A binder for this site on CysA, the sulfate and thiosulfate import ATP-binding protein from Pseudomonadota, has a mixed surface to deal with. Aromatic and aliphatic side chains, many on loops, lie among charged residues and exposed backbone. The task is to cover the greasy parts without stranding polar groups away from water or a hydrogen-bond partner.

The target sequence: MSKIELESVTKRYGSVVAANAISAVFEESSLTCLLGPSGCGKTTLLRIIAGLETPDAGRVLFDGEDVTHLSVGRRDIGMVFQYPVVYRGLTIYENLELPLMQGGGGKLSAQERRERIDQLLSILNLTSKANRVVDGLDNESRQKTAVGRAVVRRPKVVIFDEPVTNVAVDAKIEIQRGIKQLSQEIGQTILYVTHDQTEAMTLADKIILLQSGNIVESANPVDVYNNPESAFGGYFLGSPGMNFIDAAVKRMEHDASARVECSVLSEPLWIRAGDSDSWIDDGAVRVGIRPEEIRIVEPATPGAIQGQVKAAALTGGGRWFLDCVTAAGDEFKMLSSADYDLSEPDKENWFLFDKSVVRLYSETGHRVGFETLHQE

The starting design, a 69-residue helical minibinder: MEREDIIYDMSNISEEDLEDIAEYADKKLKEIGYSERKRYSIKKEIKKGVKPYFKGQKMTAKEVVDFLL

Predicted starting complex, target first:
């Protein structure tokens, strides 16, 4: 298994910059998700790592060795495409065996091949079907067979290119379980490329979020979700994403403090610069808060602000997604408690925004570091 | 010129070029010991995979076959 590194990788297609000096690390024996919308550059990066595209600048390293100009056949990688590569007329077992029969590195005995294949059949929950020809199998079994074929040689990295996009929802969970188990039990280095943030949150040890050829997030799922470095990351992760509410900052002339005024805060938030030397400038910022960080409370609750619930939609978990508006006219989304009463969706409500988890984002969408000043 | 040295432009690949790649695969599969029926099935799937996976690439038959098998 290998550690994969990109060093300032650039790729252009005419005026389009698909990768803009991208530097990233895909840790050995871990599952890294490369996440982003269509056209963000994820396909270009996966092809550069695979050796199916050459970067215009920068390097690709496998365990510190420069592989940038090695052909795909020389990089010792596995790939699982959106459509499975499985061979009709062969059983599942024969499909998994084929990569081991064509050579590469020391030859395995028939017993060693069987043991390796049986392990994969077990992880992928295919043991009972091993002697069935793939022609008559469902897409779940075919895709799991393609996964097994990519992993059976234990390559330096296996790249998954949107592997569950064409799979029914119930089968998606099973395939993802199998992929995660390959990382955990075999220690396979995995690069999982997807546009679906739910897949990334479920599977990843690390999420790398791309936007327009740039990395905008690179951290474990918990950190990316709770404290995104970008407004785009806050928007893209979550269902619904983070709320961004216009606010104004005013720096104090006599010290390093500042005041943030926002319609969702009954009192100004007093802050100072955090550990960074970055200064917050006077003017417009946005307050970021997630739907689950807002509560409906009693009118007398300290810090509560008045507003209305405009619409509601029930979640699969028995909670309500609420579309809300403050008395000042700022719109936001929240998750209700299970006991929220929807008999009067336009009734007045009181909302409490949790100041302890409020984030600030600049006009350009970058997180502003700060420490809260306690004004008691 | 050896067949494995021919570089195919996947943007303009002809049916004849696809057959050349498939014949390279057939040679390898025969060496492994696969029956004619199984080799036919495998070659058919290889030909289907070339365009969607390697669009825009210039590759040898060896590179294509090593990746797909």
């Amino acid at each position: 298994m290998s550690k994969i590194e990109l060093e300032s990788v650039t790729k252009r297609y005419g005026s389009v910059v698909a990768a803009n000096a991208i530097s990233a690390v895909f840790e050995e024996s871990s599952l890294t998700c490369l996440l982003g919308p269509s056209g963000c550059g994820k396909t270009t990066l996966l092809r550069i790592i695979a050796g199916l595209e050459t970067p215009d600048a920068g390097r690709v390293l496998f365990d510190g060795e420069d592989v940038t100009h090695l052909s795909v056949g020389r990089r010792d990688i596995g790939m699982v495409f959106q459509y499975p590569v499985v061979y009709r007329g062969l059983t599942i077992y024969e499909n998994l065996e084929l990569p081991l029969m064509q050579g590469g590195g020391g030859k395995l005995s028939a017993q060693e091949r069987r043991e390796r294949i049986d392990q994969l059949l077990s992880i992928l929950n295919l043991t009972s079907k091993a002697n069935r020809v793939v022609d008559g199998l469902d897409n779940e079994s075919r895709q799991k067979t393609a996964v097994g074929r990519a992993v059976v040689r234990r390559p330096k990295v296996v790249i998954f290119d949107e592997p569950v996009t064409n799979v029914a929802v119930d089968a998606k969970i099973e395939i993802q379980r199998g992929i995660k188990q390959l990382s955990q039990e075999i220690g396979q280095t995995i690069l999982y490329v997807t546009h679906d943030q739910t897949e990334a949150m479920t599977l990843a040890d690390k999420i790398i979020l791309l936007q327009s050829g740039n990395i905008v997030e690179s951290a474990n799922p918990v950190d990316v979700y709770n404290n995104p470095e970008s407004a785009f990351g806050g928007y893209f992760l979550g269902s619904p994403g983070m709320n961004f509410i216009d606010a104004a900052v005013k720096r104090m002339e006599h010290d390093a403090s500042a005041r943030v005024e926002c319609s969702v805060l009954s009192e100004p938030l007093w802050i100072r610069a955090g550990d960074s030397d970055s200064w917050i400038d006077d003017g417009a910022v946005r307050v970021g808060i997630r739907p689950e960080e807002i509560r409906i409370v009693e009118p007398a609750t300290p810090g509560a602000i008045q507003g209305q619930v405009k619409a509601a939609a029930l979640t699969g978990g028995g909670r309500w997604f609420l579309d809300c508006v403050t008395a000042a006219g700022d719109e936001f989304k929240m998750l209700s408690s299970a006991d929220y009463d929807l008999s009067e969706p336009d009734k007045e409500n009181w909302f409490l925004f949790d100041k302890s988890v409020v984030r600030l984002y600049s006009e350009t969408g970058h997180r502003v570091g700060f420490e809260t000043l306690h004004q008691e | 010129m050896e067949r494995e040295d021919i570089i195919y432009d996947m943007s303009n690949i002809s049916e004849e070029d696809l057959e050349d790649i498939a014949e390279y695969a057939d040679k390898k599969l025969k060496e492994i010991g696969y029956s004619e029926r199984k080799r036919y099935s495998i070659k058919k799937e290889i030909k289907k995979g070339v365009k969607p996976y390697f669009k825009g690439q210039k590759m040898t038959a060896k590179e294509v076959v090593d990746f797909l098998l």

All structures and binding effects here are computed predictions, with no experimental measurement behind them. Each trial makes substitutions in the binder and is compared with the baseline, the best design so far.

## Trial 1: Larger aromatics

What do L29Y/F54W do to the starting design?

Prediction: The variant ranks far lower, and the baseline stays.

Binder L29, in helix 1, only grazes target L98, while F54, in a loop, rests on target L52. The variant has no reliable placement on the target. The bigger side chains may be hard to accommodate, but neither can be singled out.

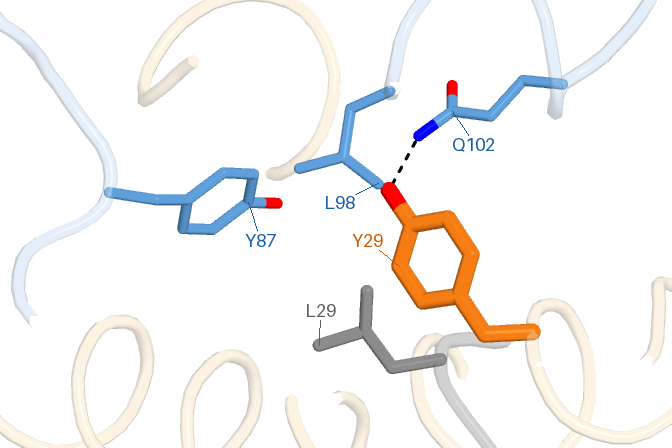
L29Y near target Y87, L98 and Q102, with the old side chain gray, the new one orange and target residues blue. Dashes in these pictures mark polar contacts in a single prediction; the text counts only contacts that most of the models share.

## Trial 2: Changing charges

How does K38E/I42R/L69E fare?

Prediction: It is a much poorer predicted binder and is dropped.

In the baseline, K38 forms a salt bridge with target E94, I42 covers target Y87 and L90, and the terminal L69 lies against target Y87, L98 and Q102. No convincing complex emerges for the variant. Plausibly, E38 repels its former partner, while the other new charges are costly to bury on a largely nonpolar surface.

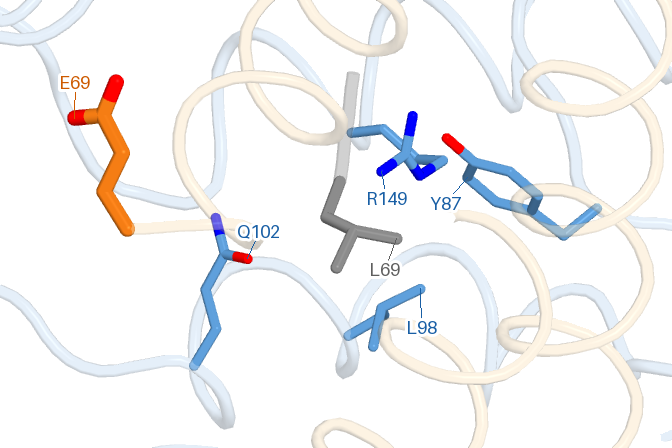
L69E laid onto the earlier pose, beside target Y87, L98, Q102 and R149.

## Trial 3: An isomer and a shorter acid

What follows from I32L/E45D?

Prediction: The design ranks far higher and becomes the baseline, keeping both substitutions.

L32 meets target M101 and Q102 just as isoleucine does. In helix 2, D45 retains the contact with target Y87 and the salt bridge to R88, and adds a hydrogen bond to the R88 backbone. Binder S41 and Y53 also gain hydrogen bonds, to the target backbone at G89 and V85 respectively. The shorter acid may seat the helix closer to this loop, though its effect is not separated from that of I32L.

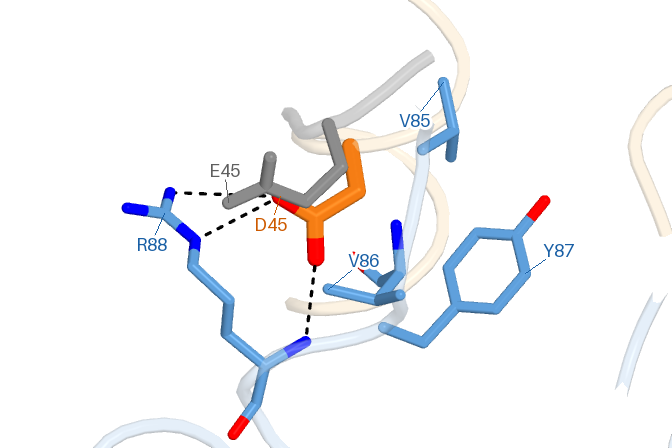
E45D with target V85, V86, Y87 and R88.

## Trial 4: Rings in helix 2 and the tail

Where does Y53F/D66H/L69Y land?

Prediction: It is far inferior by the score, so the baseline holds.

Y53F removes the hydroxyl that probably makes the hydrogen bond to the target V85 backbone. D66, whose backbone bonds to target Q102, and L69, which touches target L98 and Q102, both give way to rings. With no trustworthy pose, the cause remains open.

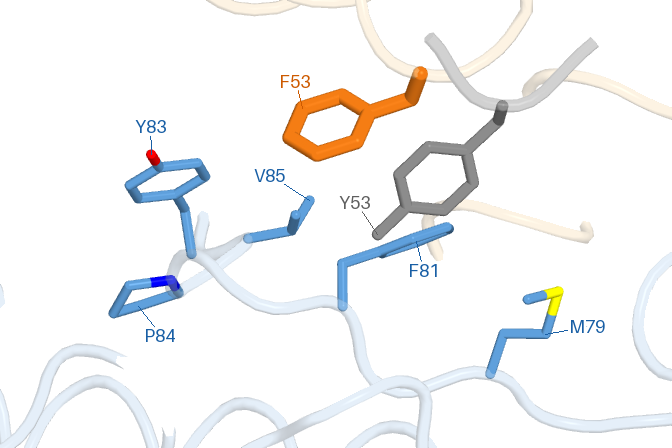
Y53F among target M79, F81, Y83 and V85.

## Trial 5: Arginine, asparagine and methionine

Does K28R/Y53N/L69M help or hurt?

Prediction: The variant is much less likely to bind, by the model, and is set aside.

Baseline K28 hydrogen-bonds to target Q102, Y53 lies on target F81 and V85, and L69 contacts target L98 and Q102. Both the tail region and the aromatic patch are thus altered at once. The model cannot place the variant with confidence, so no single substitution takes the blame.

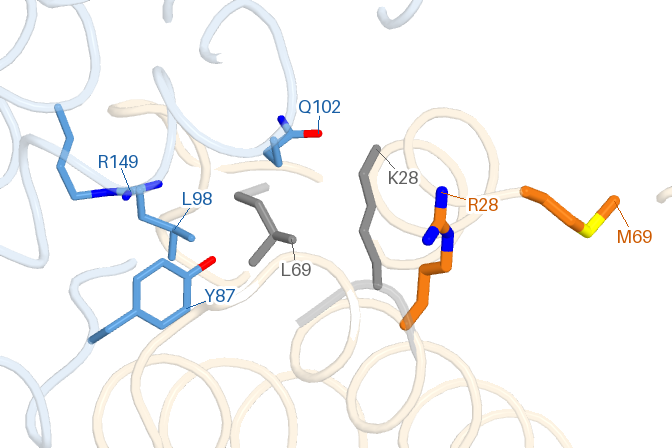
L69M and K28R laid onto the earlier pose, near target Y87, L98, Q102 and R149.

## Trial 6: An alanine and two arginines

What is the effect of Y53A/M59R/L69R?

Prediction: It ranks far lower, leaving the baseline in place.

Alanine removes the ring that covers target F81 and V85. Arginines replace M59, which touches target V72, and L69, whose backbone bonds to target R149. Positive charge may be unwelcome beside a valine or another arginine, although there is no dependable structure to check.

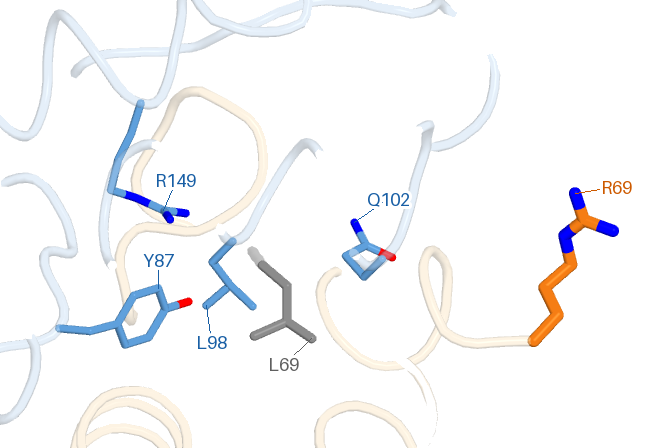
L69R laid onto the earlier pose, with target Y87, L98, Q102 and R149.

## Trial 7: Moving a lysine

How does K48I/G49K compare?

Prediction: It is a poorer predicted binder and is not kept.

I48 removes a positive charge near target R88, and K49 packs against target V85, which glycine hardly reaches. However, binder Y53 loses its hydrogen bond to the V85 backbone, and binder S41 switches from the backbone of target G89 to that of R88. Disturbing these bonds may outweigh the local gains.

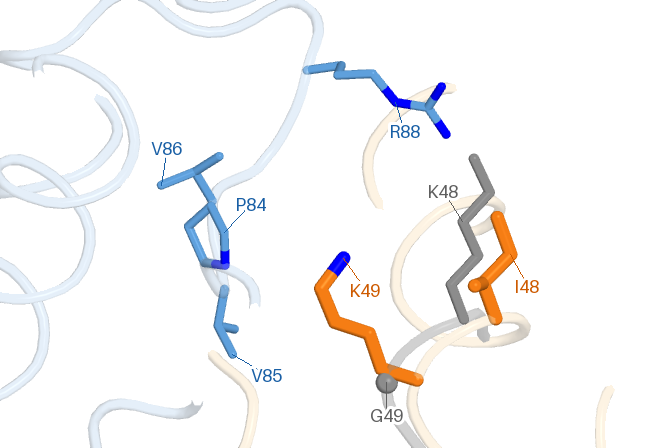
G49K and K48I beside target P84, V85, V86 and R88.

## Trial 8: Redistributing acids

What happens with D45Y/E63Q/L68E?

Prediction: By the score it is far inferior, and the baseline stands.

D45Y removes the acid that holds target R88 by both side chain and backbone. L68E puts a charge where the binder backbone bonds to target Y87 and R149. Either seems a likelier culprit than replacing E63, which only brushes target S71, but the variant's pose is too uncertain to tell.

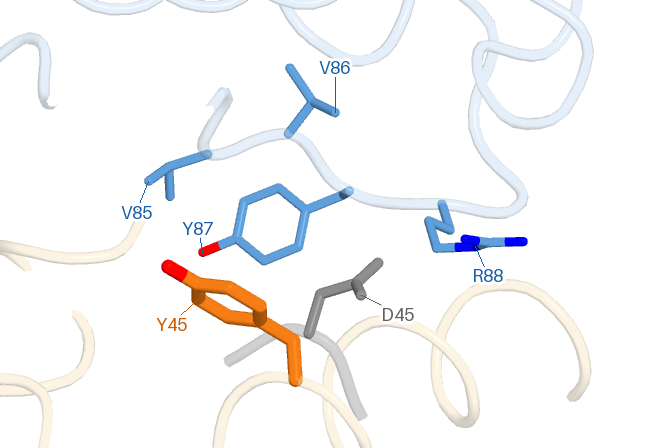
D45Y with target V85, V86, Y87 and R88.

## Trial 9: The loop and helix 3

How does the design respond to Q57W/V65N/D66T?

Prediction: It ranks far lower, and nothing is carried forward.

W57 spreads over target R47, L52 and M79, but gives up glutamine's hydrogen bond to the L52 backbone. N65 has no steady partner, T66 loses the backbone bond to target Q102, and binder L69 leaves target L98. Binder Y53 also shifts its hydrogen bond from target V85 to Y83. The extra packing in the loop may not make up for a loosened tail.

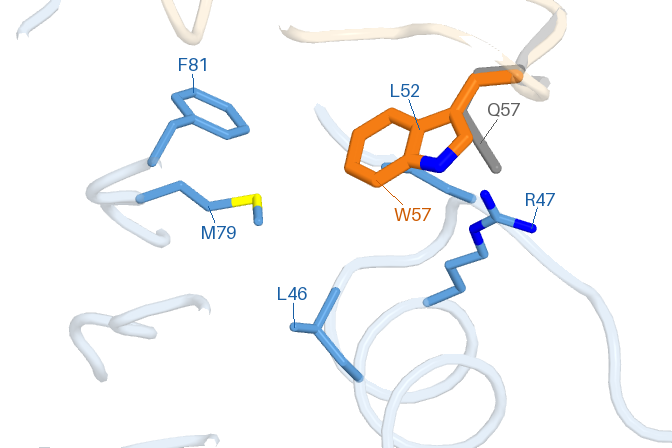
Q57W near target R47, L52 and M79, with the old binder laid onto the new pose.

## Trial 10: Two rings and an acid

What comes of Y53N/E63Q/F67L?

Prediction: This is a better predicted binder, and all three substitutions enter the baseline.

N53 stays on target F81 but moves its other packing and its hydrogen bond from target V85 to Y83. The uncharged Q63 settles against target V72. L67 keeps phenylalanine's contacts with target V72, I77 and M79 and adds L52 and F81, suggesting that leucine fits this nonpolar patch well. Binder P52, F54 and Q57 gain packing too, although D66 loses its bond to target Q102.

Y53N and E63Q also appear in the rejected trials 5 and 8, so the accompanying substitutions matter.

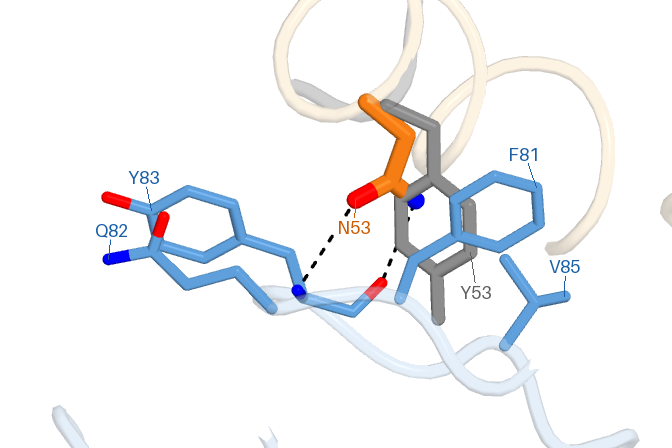
Y53N near target F81, Y83 and V85, with the old binder laid onto the new pose.

## Trial 11: Relocating aromatics

Which way does Y34V/K55W/Q63F move the design?

Prediction: By the model, it is far less likely to bind. The baseline is unchanged.

Baseline Y34 leans on target L98, the K55 backbone bonds to target R47, and Q63 meets target V72. Valine may fall short of L98, and the new rings may crowd the interface, but no reliable pose confirms either idea.

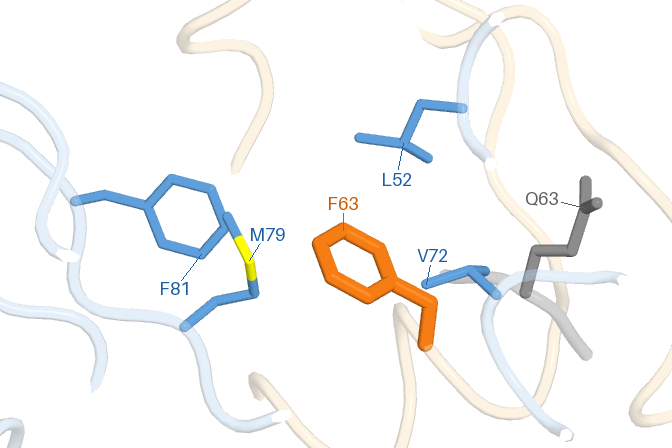
Q63F with target L52, V72, M79 and F81.

## Trial 12: Around the loop

What do P52E/Q57Y/K62R bring?

Prediction: The variant is superior by the score and takes over as the baseline.

Y57 covers target L52 as well as R47, the glutamine's partner. A tyrosine ring can lie against both leucine and arginine, which may help here. Binder E52 keeps proline's contact with target Y83, and position 62 still has no lasting contact. Elsewhere, binder D45 gains target V86 and the G56 backbone bonds to target R47, while binder L67 and L69 shed some packing. The credit belongs to the set.

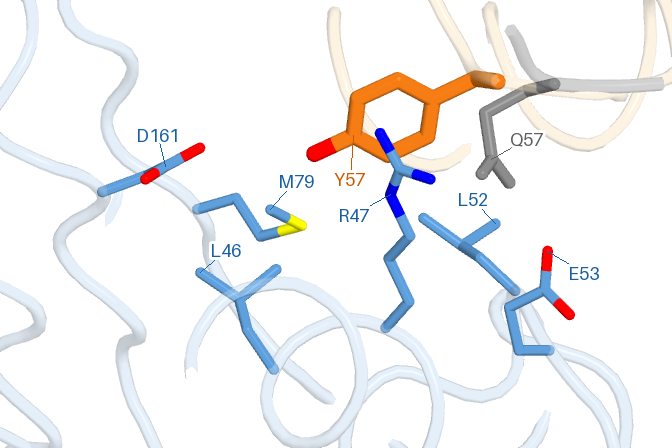
Q57Y among target R47, L52, E53 and M79.

## Trial 13: Replacing two polar residues

How does S41R/Q63L perform?

Prediction: It ranks far lower and is discarded.

R41 loses serine's hydrogen bond to the target G89 backbone and scarcely touches that residue. L63 keeps target V72 but loses L52, which Q63 also reaches in this baseline. A small hydroxyl probably suits the close approach to G89 better than a long arginine.

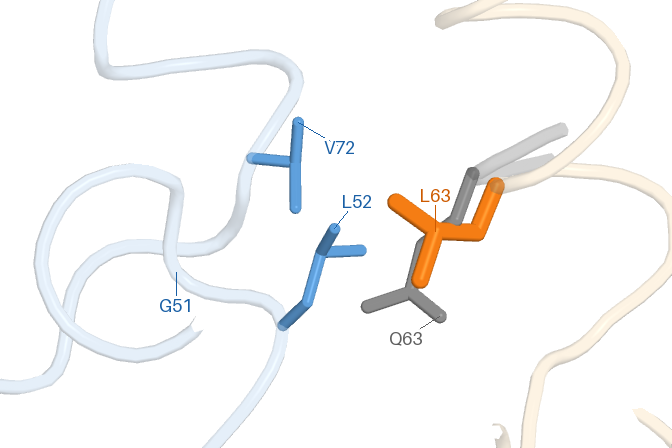
Q63L beside target G51, L52 and V72.

## Trial 14: Three loop positions

What difference does S35T/Y57L/L69M make?

Prediction: It ranks about level, so the baseline is retained.

Position 35 has no steady target contact either way. L57 covers target R47 and L52 and adds E53, suggesting that a ring is not essential. M69 rests on target Q102, replacing leucine's contact with target Y87 and backbone bond to Q102. The changes may each be tolerated, or they may cancel.

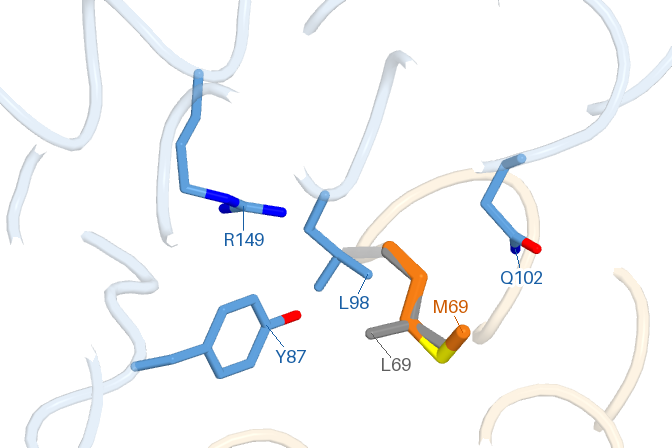
L69M with target Y87, L98, Q102 and R149.

## Trial 15: Larger side chains

Where does Y34W/S41N/L68Y rank?

Prediction: It is a far poorer predicted binder and is not adopted.

W34 reaches target L90 as well as L98. Y68 preserves leucine's packing on target F81 and V85 and its backbone bonds to Y87 and R149. N41, however, trades the hydrogen bond to target G89 for contact with R88, while binder D45 and K48 lose packing on target V86 and R88 respectively. A poorer fit along that loop is a plausible cause.

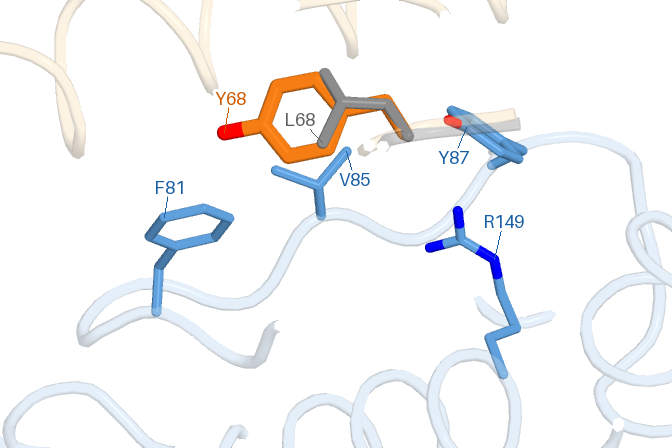
L68Y among target F81, V85, Y87 and R149.

## What the predictions favor

The best design comes from trial 12 and ranks far higher than the start. It carries I32L/E45D/P52E/Y53N/Q57Y/K62R/E63Q/F67L, and its interface is predicted with confidence.

Its sequence: MEREDIIYDMSNISEEDLEDIAEYADKKLKELGYSERKRYSIKKDIKKGVKENFKGYKMTARQVVDLLL

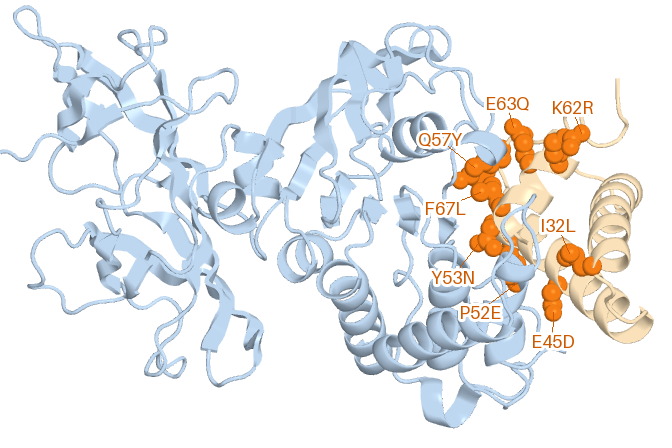
The final complex, with the target pale blue, the binder pale orange and side chains that differ from the start as orange spheres.

Along binder helix 2, the predictions favor short polar side chains that reach the target backbone: S41 to G89, D45 to R88 and N53 to Y83. Complementary charges accompany them, with binder D45 paired to target R88 and binder K38 to target E94.

For packing, they favor medium-sized aliphatic residues: binder L32 on target M101 and Q102, I42 on target Y87 and L90, L67 on the patch around target V72 and M79, and L68 on target F81 and V85. Binder Y34 covers target L98, and Q63 offers a neutral side chain to target L52 and V72. Tyrosine or leucine appears acceptable at binder position 57, and leucine or methionine at 69.

The predictions disfavor combinations that put charged side chains at binder positions 42, 68 or 69, enlarge S41, or introduce tryptophan at the positions tried. Because substitutions always come in groups, these preferences are inferences, but added packing repeatedly fails to pay when the established hydrogen bonds to the target backbone are disturbed and larger side chains are brought in.